Mutations in a minibinder against thiamine pyrophosphokinase

The target is thiamine pyrophosphokinase from Dothideomycetes.

Target sequence: MDQRESSEFDPGKFLADNKHPEISSRPADLLILNQPIAHFTAFSRLWKHTGYRICADGGANRLFDMFQGDLTEQRAQYLPDIIHGDLDSLRDDVRDYYAAQGVSVSRDHDQYSTDFGKCMQKMSSRAPSMLQDVLVLGTLGGRVDQALGLLHEMVREETKHPNLRLWLFSESSLSFILRSRKNVLRGLLDSGIFTENVGLVPIYGPAVISTEGLEWDVKEWDTQIGGQVSTSNHVKEDEVRVETNAPILFTIERAPLRSS

Starting binder sequence: MIVTVTVDGPGAARRSRRSRRSRRARITASRSSSSGRAGRASRSAFQQFISNAAYVIAQAGRSPRTTTMTLRVSPEQAAEARRRLEEFLRQ

Predicted structure:
């Protein structure tokens, strides 16, 4: 593992109800994958914090399908910059709609990469020397093997593209990888954005971790799948610190967002 | 309060000729002064802490490291955690 000395994370910043983005930091990129997007309020807030927006193949179908019924008139306000991938899953009516709106539809025939990987390459090449946050929607639903496959790709692609940091937004959770030796997590006590429920999951192999700021903390603790795992822990302090000698998945449960 | 369980790896255990039980783990309780919160762990966190501590104690011969585990608890929970883990050590 290529391990940095330290990293800082502020996971709640992407779900803040921010109405004046001109003071905000560099906007994140948005990547939409092929699982349903159920919560418009959360989607809308994430969208406001993004600049460059990609749908990976069938992810465009999911974006399109979210705007039905009362939401249909809003669809044209949420256009991606590009639909990218091998395009095997993209419905003809969805492609035609977005093309007519001026959205770029780009096919990549590389048989040795996934649509996720193709999109990661495209995002990485836009800002190769700067850390770029990527918000990933349409994730972790449905089949378990597909969810595990995405978590596998997540670490592989972050290793391949060290300038990108991935934030996986699923129906009830926000998940990201702690790859640095020392990691500082802030903003987790905002009950309007997160519940207190957190997990540290060694899905990428055994790790030795030390924590501060949780309901139960450890020092030099061996964690591995099939051994001990820190799930259903609770955030208790304003600043949570995690030291690790190997990549570990951090996940926090999201609170339901109220419409503003 | 904070309950702390410290479990030594095999090197520490072999240096002492005292009770086998006390050489593998130390269980202490101290006041939580940093947050000022009256602490009480949820039922699930308390049970997880006991289970995890027992697991680390059982694995003490496999790790060179000294492992520390803490839980934010009430005085009653601290007493109960100590009782259960000391009982486990006697097995």
């Amino acid at each position: 593992m290529d391990q940095r000395e330290s990293s800082e994370f502020d996971p709640g910043k992407f779900l803040a109800d921010n109405k004046h983005p001109e003071i905000s930091s560099r906007p994140a990129d948005l990547l939409i994958l092929n699982q349903p997007i159920a919560h418009f309020t959360a989607f809308s807030r994430l969208w406001k914090h993004t600049g460059y927006r990609i749908c990976a193949d069938g992810g465009a179908n999911r974006l399109f399908d979210m705007f039905q019924g009362d939401l249909t008139e809003q669809r044209a306000q949420y256009l991606p910059d590009i639909i990218h991938g091998d395009l095997d899953s993209l419905r003809d009516d969805v492609r035609d709609y977005y093309a007519a709106q001026g959205v770029s539809v780009s096919r990549d025939h590389d048989q040795y990469s996934t649509d996720f990987g193709k999109c990661m390459q495209k995002m990485s090449s836009r800002a190769p020397s700067m850390l770029q946050d990527v918000l990933v929607l349409g994730t972790l639903g449905g089949r378990v093997d597909q969810a595990l496959g995405l978590l596998h790709e997540m670490v592989r692609e972050e290793t391949k593209h060290p300038n990108l940091r991935l934030w996986l937004f699923s129906e009830s959770s926000l998940s990201f990888i702690l790859r640095s030796r020392k990691n500082v997590l802030r903003g987790l006590l905002d009950s309007g954005i997160f519940t207190e429920n957190v997990g540290l999951v060694p899905i990428y192999g055994p790790a030795v971790i030390s924590t501060e700021g949780l309901e139960w903390d450890v020092k030099e603790w061996d964690t591995q799948i099939g051994g001990q795992v820190s799930t259903s822990n609770h955030v208790k302090e304003d600043e949570v610190r995690v030291e690790t000698n190997a990549p570990i998945l951090f996940t926090i449960e999201r609170a339901p967002l109220r419409s503003s | 309060m904070i309950v702390t369980v410290t479990v030594d790896g095999p090197g520490a255990a072999r240096r002492s000729r005292r009770s086998r039980r006390s050489r593998r783990a130390r269980i202490t309780a101290s006041r939580s002064s940093s947050s000022g919160r009256a602490g009480r762990a949820s039922r699930s966190a308390f049970q997880q802490f006991i289970s995890n501590a027992a697991y680390v104690i059982a694995q003490a011969g496999r790790s060179p490291r000294t492992t520390t585990m803490t839980l934010r608890v009430s005085p009653e929970q601290a007493a109960e955690a100590r009782r259960r883990l000391e009982e486990f050590l006697r097995q």

All structures are computed, and each change in binding reflects a model's prediction for that variant's interface rather than a measurement.

Mutant 1. R37A shortens a binder loop residue that makes no steady contact with the target. With R37A, predicted binding comes out about equal to that of the starting design, which remains the working design. The alanine makes no steady contact either, so the arginine probably contributes little here.

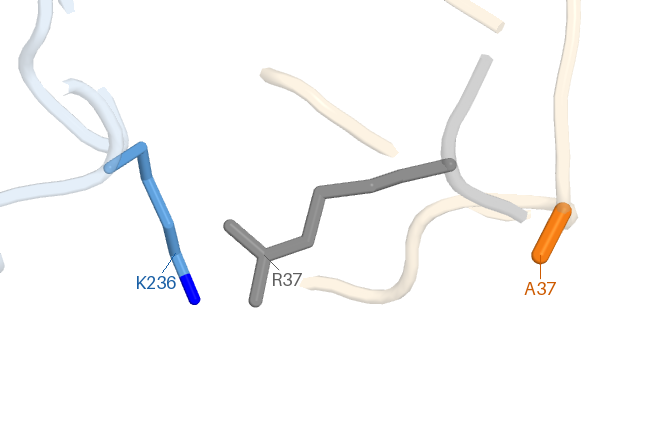
R37A near target K236, with the old side chain in gray, the new one in orange and target residues in blue. Throughout, dashed lines are the polar contacts of just the one model drawn; a bond that most other predictions lack is treated as absent in the text.

Mutant 2. R72H alters binder strand 3, where the arginine forms a salt bridge with target E237, packs against K236 and E237, and hydrogen-bonds to the backbones of L214 and E215. Following R72H, predicted binding is essentially unaltered, and the mutation is not kept. Histidine retains only the backbone pairing with E215, suggesting that the salt bridge is dispensable in this background.

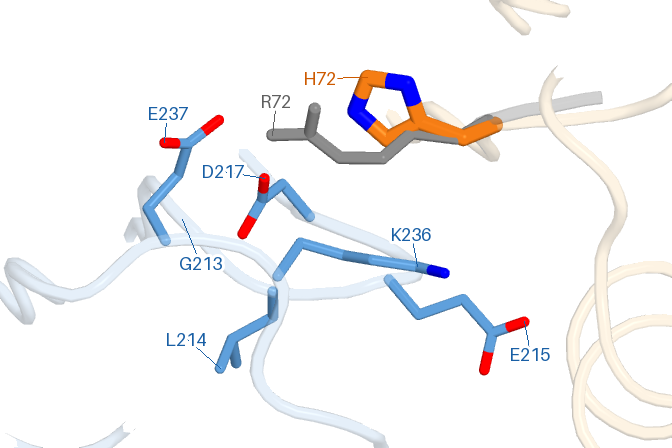
R72H with target L214, E215, K236 and E237.

Mutant 3. T67D replaces a strand 3 threonine that hydrogen-bonds to the backbone of target E220 and packs against W221. With T67D in place, the target is predicted to be engaged far worse than by the working design, and the mutation is dropped. No reliable binding arrangement emerges. A carboxylate is probably ill suited to lie against a tryptophan flanked by acidic E220 and D222.

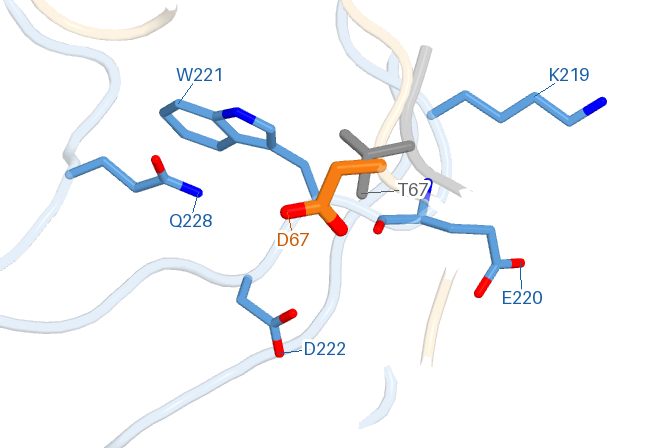
T67D with target E220, W221 and D222.

Mutant 4. S63T and R72L change a binder loop serine that hydrogen-bonds to target D222 and the arginine that pairs with E237. With both, predicted binding comes out weaker than for the working design, and neither is kept. T63 only grazes D222, and L72 retains just the backbone pairing with E215. Binder N52 and M69 gain packing on target W221 and W216, respectively, but N52 loses its backbone hydrogen bond to Q228. The lost polar contacts may explain the decline, although the mutations cannot be separated.

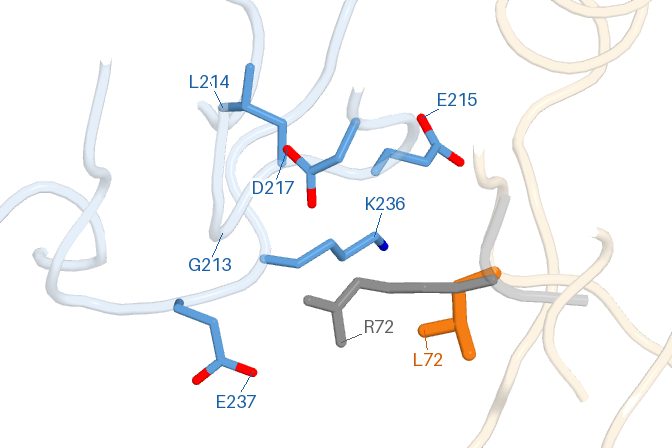
R72L with target L214, E215, K236 and E237.

Mutant 5. M69D changes a strand 3 methionine in marginal contact with target D217, V218 and W221. Following M69D, predicted binding is sharply reduced, and the working design stands. The model cannot place this binder with any certainty. Even a lightly engaged position may be unable to accept a charge when it faces nonpolar side chains and a nearby aspartate.

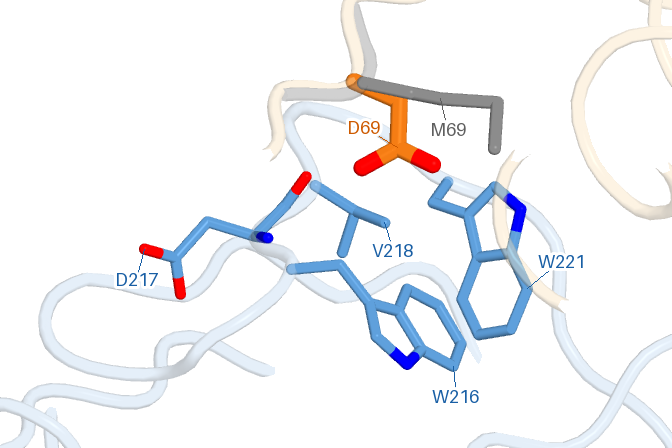
M69D, laid onto the earlier design's pose, with target W216, D217, V218 and W221.

Mutant 6. S42K changes a binder loop residue whose backbone hydrogen-bonds to target E215, and Y55F removes the hydroxyl from a helix 3 tyrosine resting on Q228. With these in place, the target is predicted to be engaged about as well as by the working design, and neither is retained. K42 keeps the backbone bond, adds a salt bridge to target E196 and packs against H234, while F55 still rests on Q228. The added contacts bring no evident net benefit.

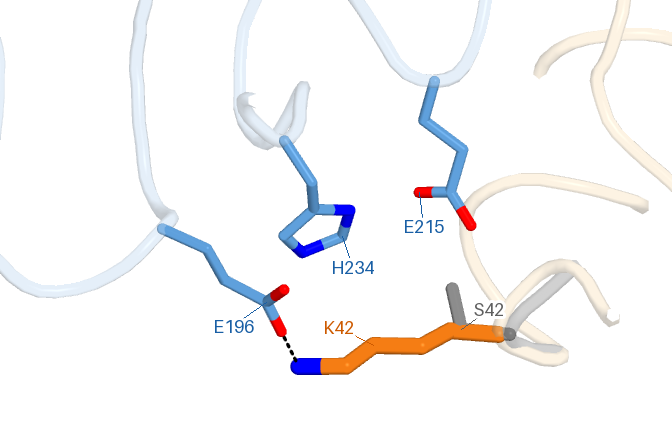
S42K with target E196, E215 and H234.

Mutant 7. A41N changes a binder loop alanine that grazes target E215, and Y55W enlarges the ring lying against Q228. With this pair, predicted binding comes out weaker than for the working design, and both are discarded. N41 only brushes E215 and K236, W55 still packs on Q228, and binder R37 gains contacts with target L189 and K236. These contacts do not explain the decline, though the larger ring may be harder to accommodate.

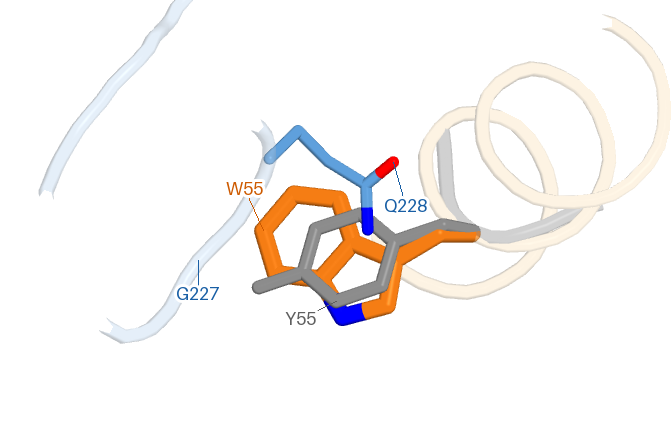
Y55W with target G227 and Q228.

Mutant 8. Y55A reduces the same tyrosine, which lies against target Q228, to a methyl side chain. Following Y55A, predicted binding is enhanced, and this mutant becomes the working design. Alanine still contacts Q228, and binder M69 now packs against target W216 and V218. Removing the ring may let the helix and the neighboring strand settle more snugly on the target.

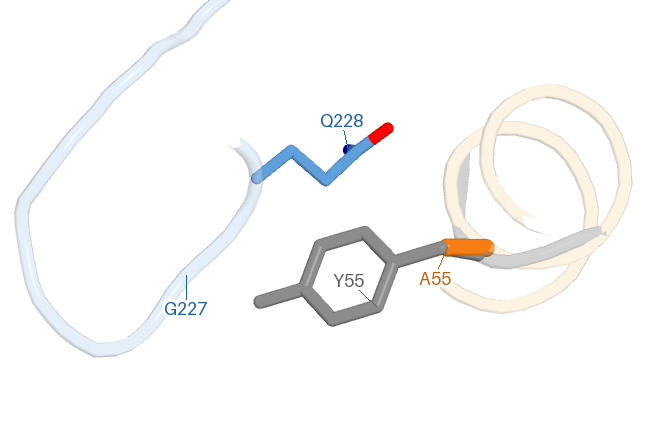
Y55A with target G227 and Q228.

Mutant 9. A45E changes a helix 3 alanine packed against target E215, and T70I changes a strand 3 threonine whose backbone pairs with D217. With both in place, the target is predicted to be engaged far worse than by the working design, so neither is kept. The modelled complex is too uncertain to assign contacts. A glutamate crowded against E215 is a plausible cause, but a contribution from T70I cannot be excluded.

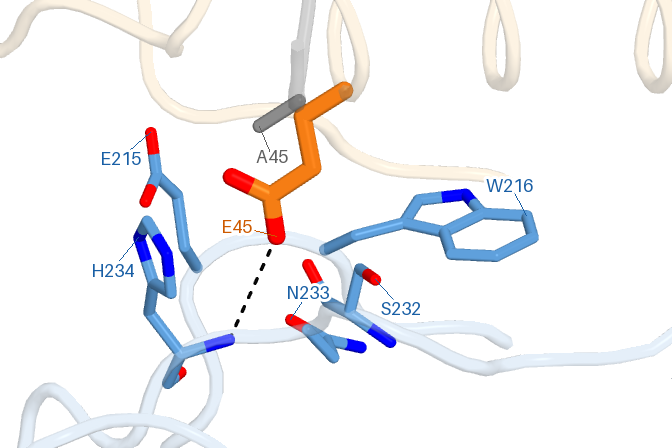
A45E with target E215, W216 and H234.

Mutant 10. Q48D replaces a helix 3 glutamine that hydrogen-bonds to the backbone of target T231, and T68V replaces a strand 3 threonine whose backbone pairs with K219. With these mutations, predicted binding comes out stronger than for the working design, and both are carried forward. D48 packs against W216 and gives up the T231 bond, while binder R72 loses its packing on target K236. V68 keeps the backbone pairing and adds packing against K219. Valine resembles threonine in shape and may better suit the lysine's aliphatic stem, although neither mutation is tested alone.

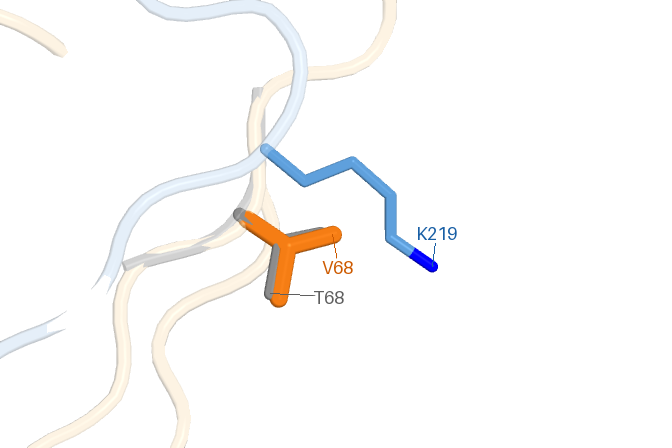
T68V with target K219.

Mutant 11. A54M and V56T both lie in binder helix 3, where A54 has no steady target contact and V56 lightly touches target W221 and Q228. Following these mutations, predicted binding is enhanced, and both join the working design. M54 remains out of steady contact, whereas T56 hydrogen-bonds to W221. Binder F49 and N52 also gain packing on W216 and W221, respectively. The new hydroxyl offers the more direct explanation, but an indirect effect of M54 remains possible.

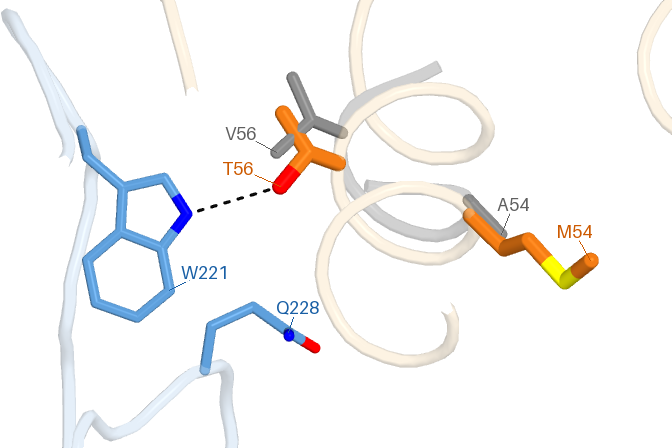
V56T and A54M with target W221 and Q228.

Mutant 12. T67I replaces the threonine that bonds to the target E220 backbone and packs on W221, and R72N replaces the arginine that packs and pairs with E237. With both in place, the target is predicted to be engaged far worse than by the working design, and the pair is rejected. I67 packs against E220 and W221 but has no hydroxyl for the hydrogen bond, and N72 only brushes E215. Polar contacts vanish at both ends of the paired strand, and either loss may contribute.

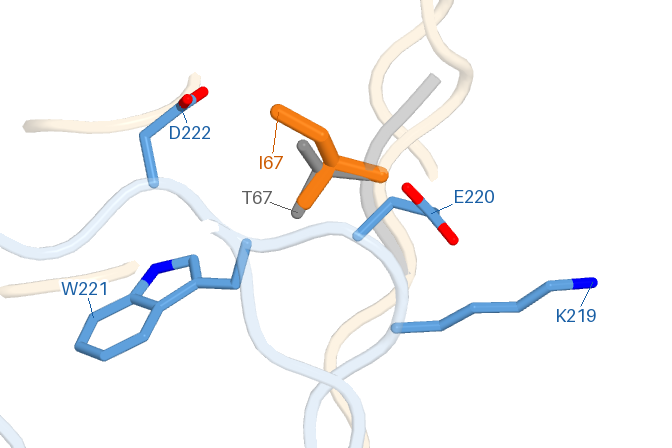
T67I with target K219, E220, W221 and D222.

Mutant 13. R72Y on its own replaces the binder arginine that forms the salt bridge with target E237. With R72Y, predicted binding comes out weaker than for the working design, which is retained. Tyrosine packs against K236 instead. Because histidine also loses the salt bridge without penalty in the earlier background, the cost may reflect the tyrosine's bulk or a greater reliance on R72 in this design.

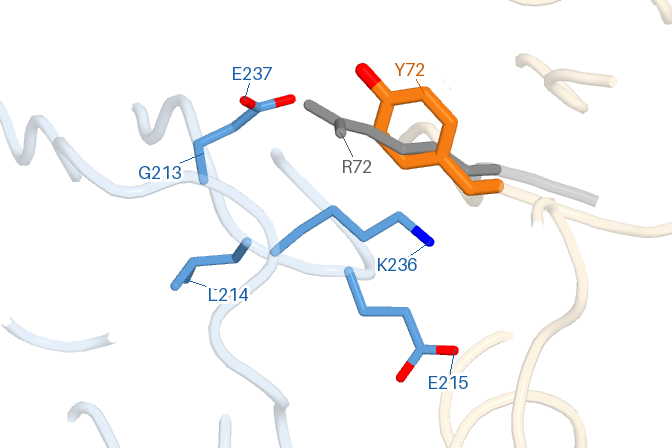
R72Y with target E215, K236 and E237.

Mutant 14. T70R lengthens the strand 3 residue whose backbone pairs with target D217. Following T70R, predicted binding is essentially unaltered, and the mutation is not adopted. R70 preserves the pairing but forms no salt bridge with D217, and binder R72 loses its packing on E237. Position 70 appears to contribute mainly through its backbone.

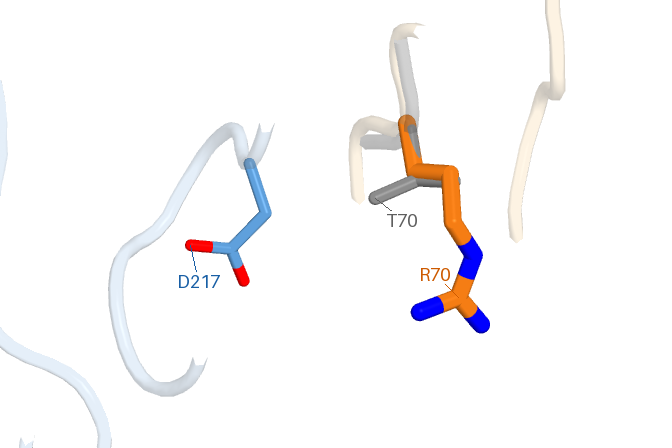
T70R with target D217.

Mutant 15. F49W and N52Y enlarge residues in binder helix 3, where F49 packs on target W216, and N52 packs on W216 and W221 and hydrogen-bonds to Q228. With both in place, the target is predicted to be engaged worse than by the working design, and neither is kept. W49 still meets W216, while Y52 packs on W216 and Q228 and bonds to the V229 backbone. Binder T70 and R72 gain contacts, but the A45–E215, T56–W221 and M69–W216 binder–target contacts disappear. The larger rings may disturb the helix's close fit.

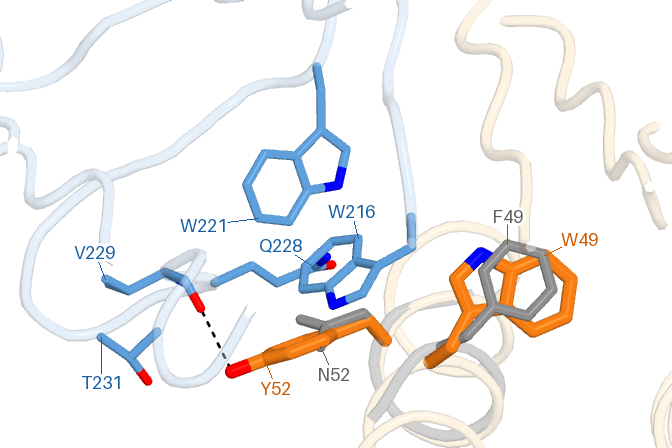
N52Y and F49W with target W216, W221, Q228 and V229.

Mutant 16. F49H changes the binder phenylalanine lying against target W216, and T66L changes a strand 3 threonine that grazes K219 and E220. With this pair, predicted binding comes out far weaker than for the working design, and both are discarded. No dependable docking arrangement is found. The more polar histidine may cover W216 poorly, though T66L could also be responsible.

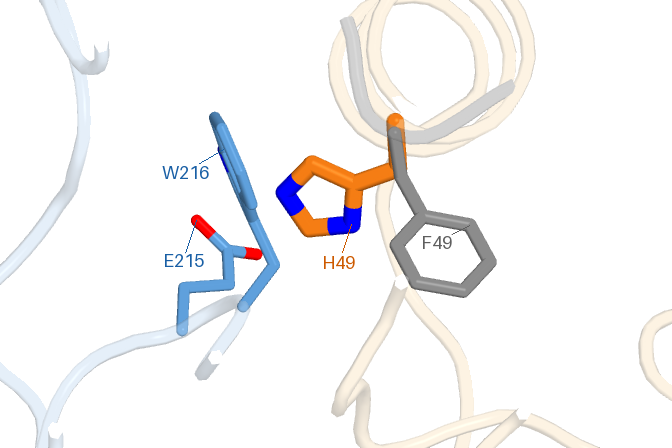
F49H, laid onto the earlier design's pose, with target E215 and W216.

The best design overall is mutant 11, which carries Q48D, A54M, Y55A, V56T and T68V. Its interface is modelled with confidence, and its predicted binding is far stronger than that of the starting design.

Final binder sequence: MIVTVTVDGPGAARRSRRSRRSRRARITASRSSSSGRAGRASRSAFQDFISNAMATIAQAGRSPRTTVMTLRVSPEQAAEARRRLEEFLRQ

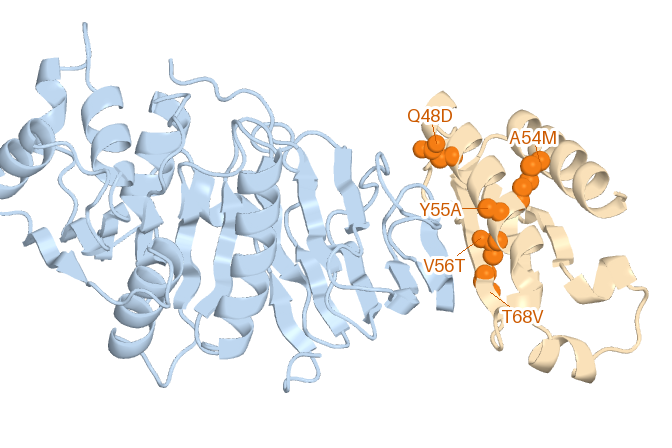
The final complex, with the target in pale blue, the binder in pale orange and side chains that differ from the start as orange spheres.

Against this target, the predictions favor a binder strand whose backbone, at positions 68 and 70, pairs with target K219 and D217, alongside a helix covering W216 and W221. Nonpolar binder residues F49, M69 and L71 pack on W216, and V68 lies against K219. The helix does best with compact side chains: alanine at 45 against target E215, asparagine at 52 and alanine at 55 against Q228, and threonine at 56 bonding to W221. Around this core, binder T67 bonds to the target E220 backbone, S63 and R65 engage D222, and R72 pairs with E237, although histidine is tolerated at 72 in the starting background.

The predictions most clearly disfavor aspartate at binder positions 67 and 69, and tyrosine at 72 also carries a cost. Acidic residues are not excluded everywhere, since the best design has D48. Paired mutations argue more tentatively against glutamate at 45, isoleucine at 67, histidine at 49 and larger rings at 49, 52 and 55.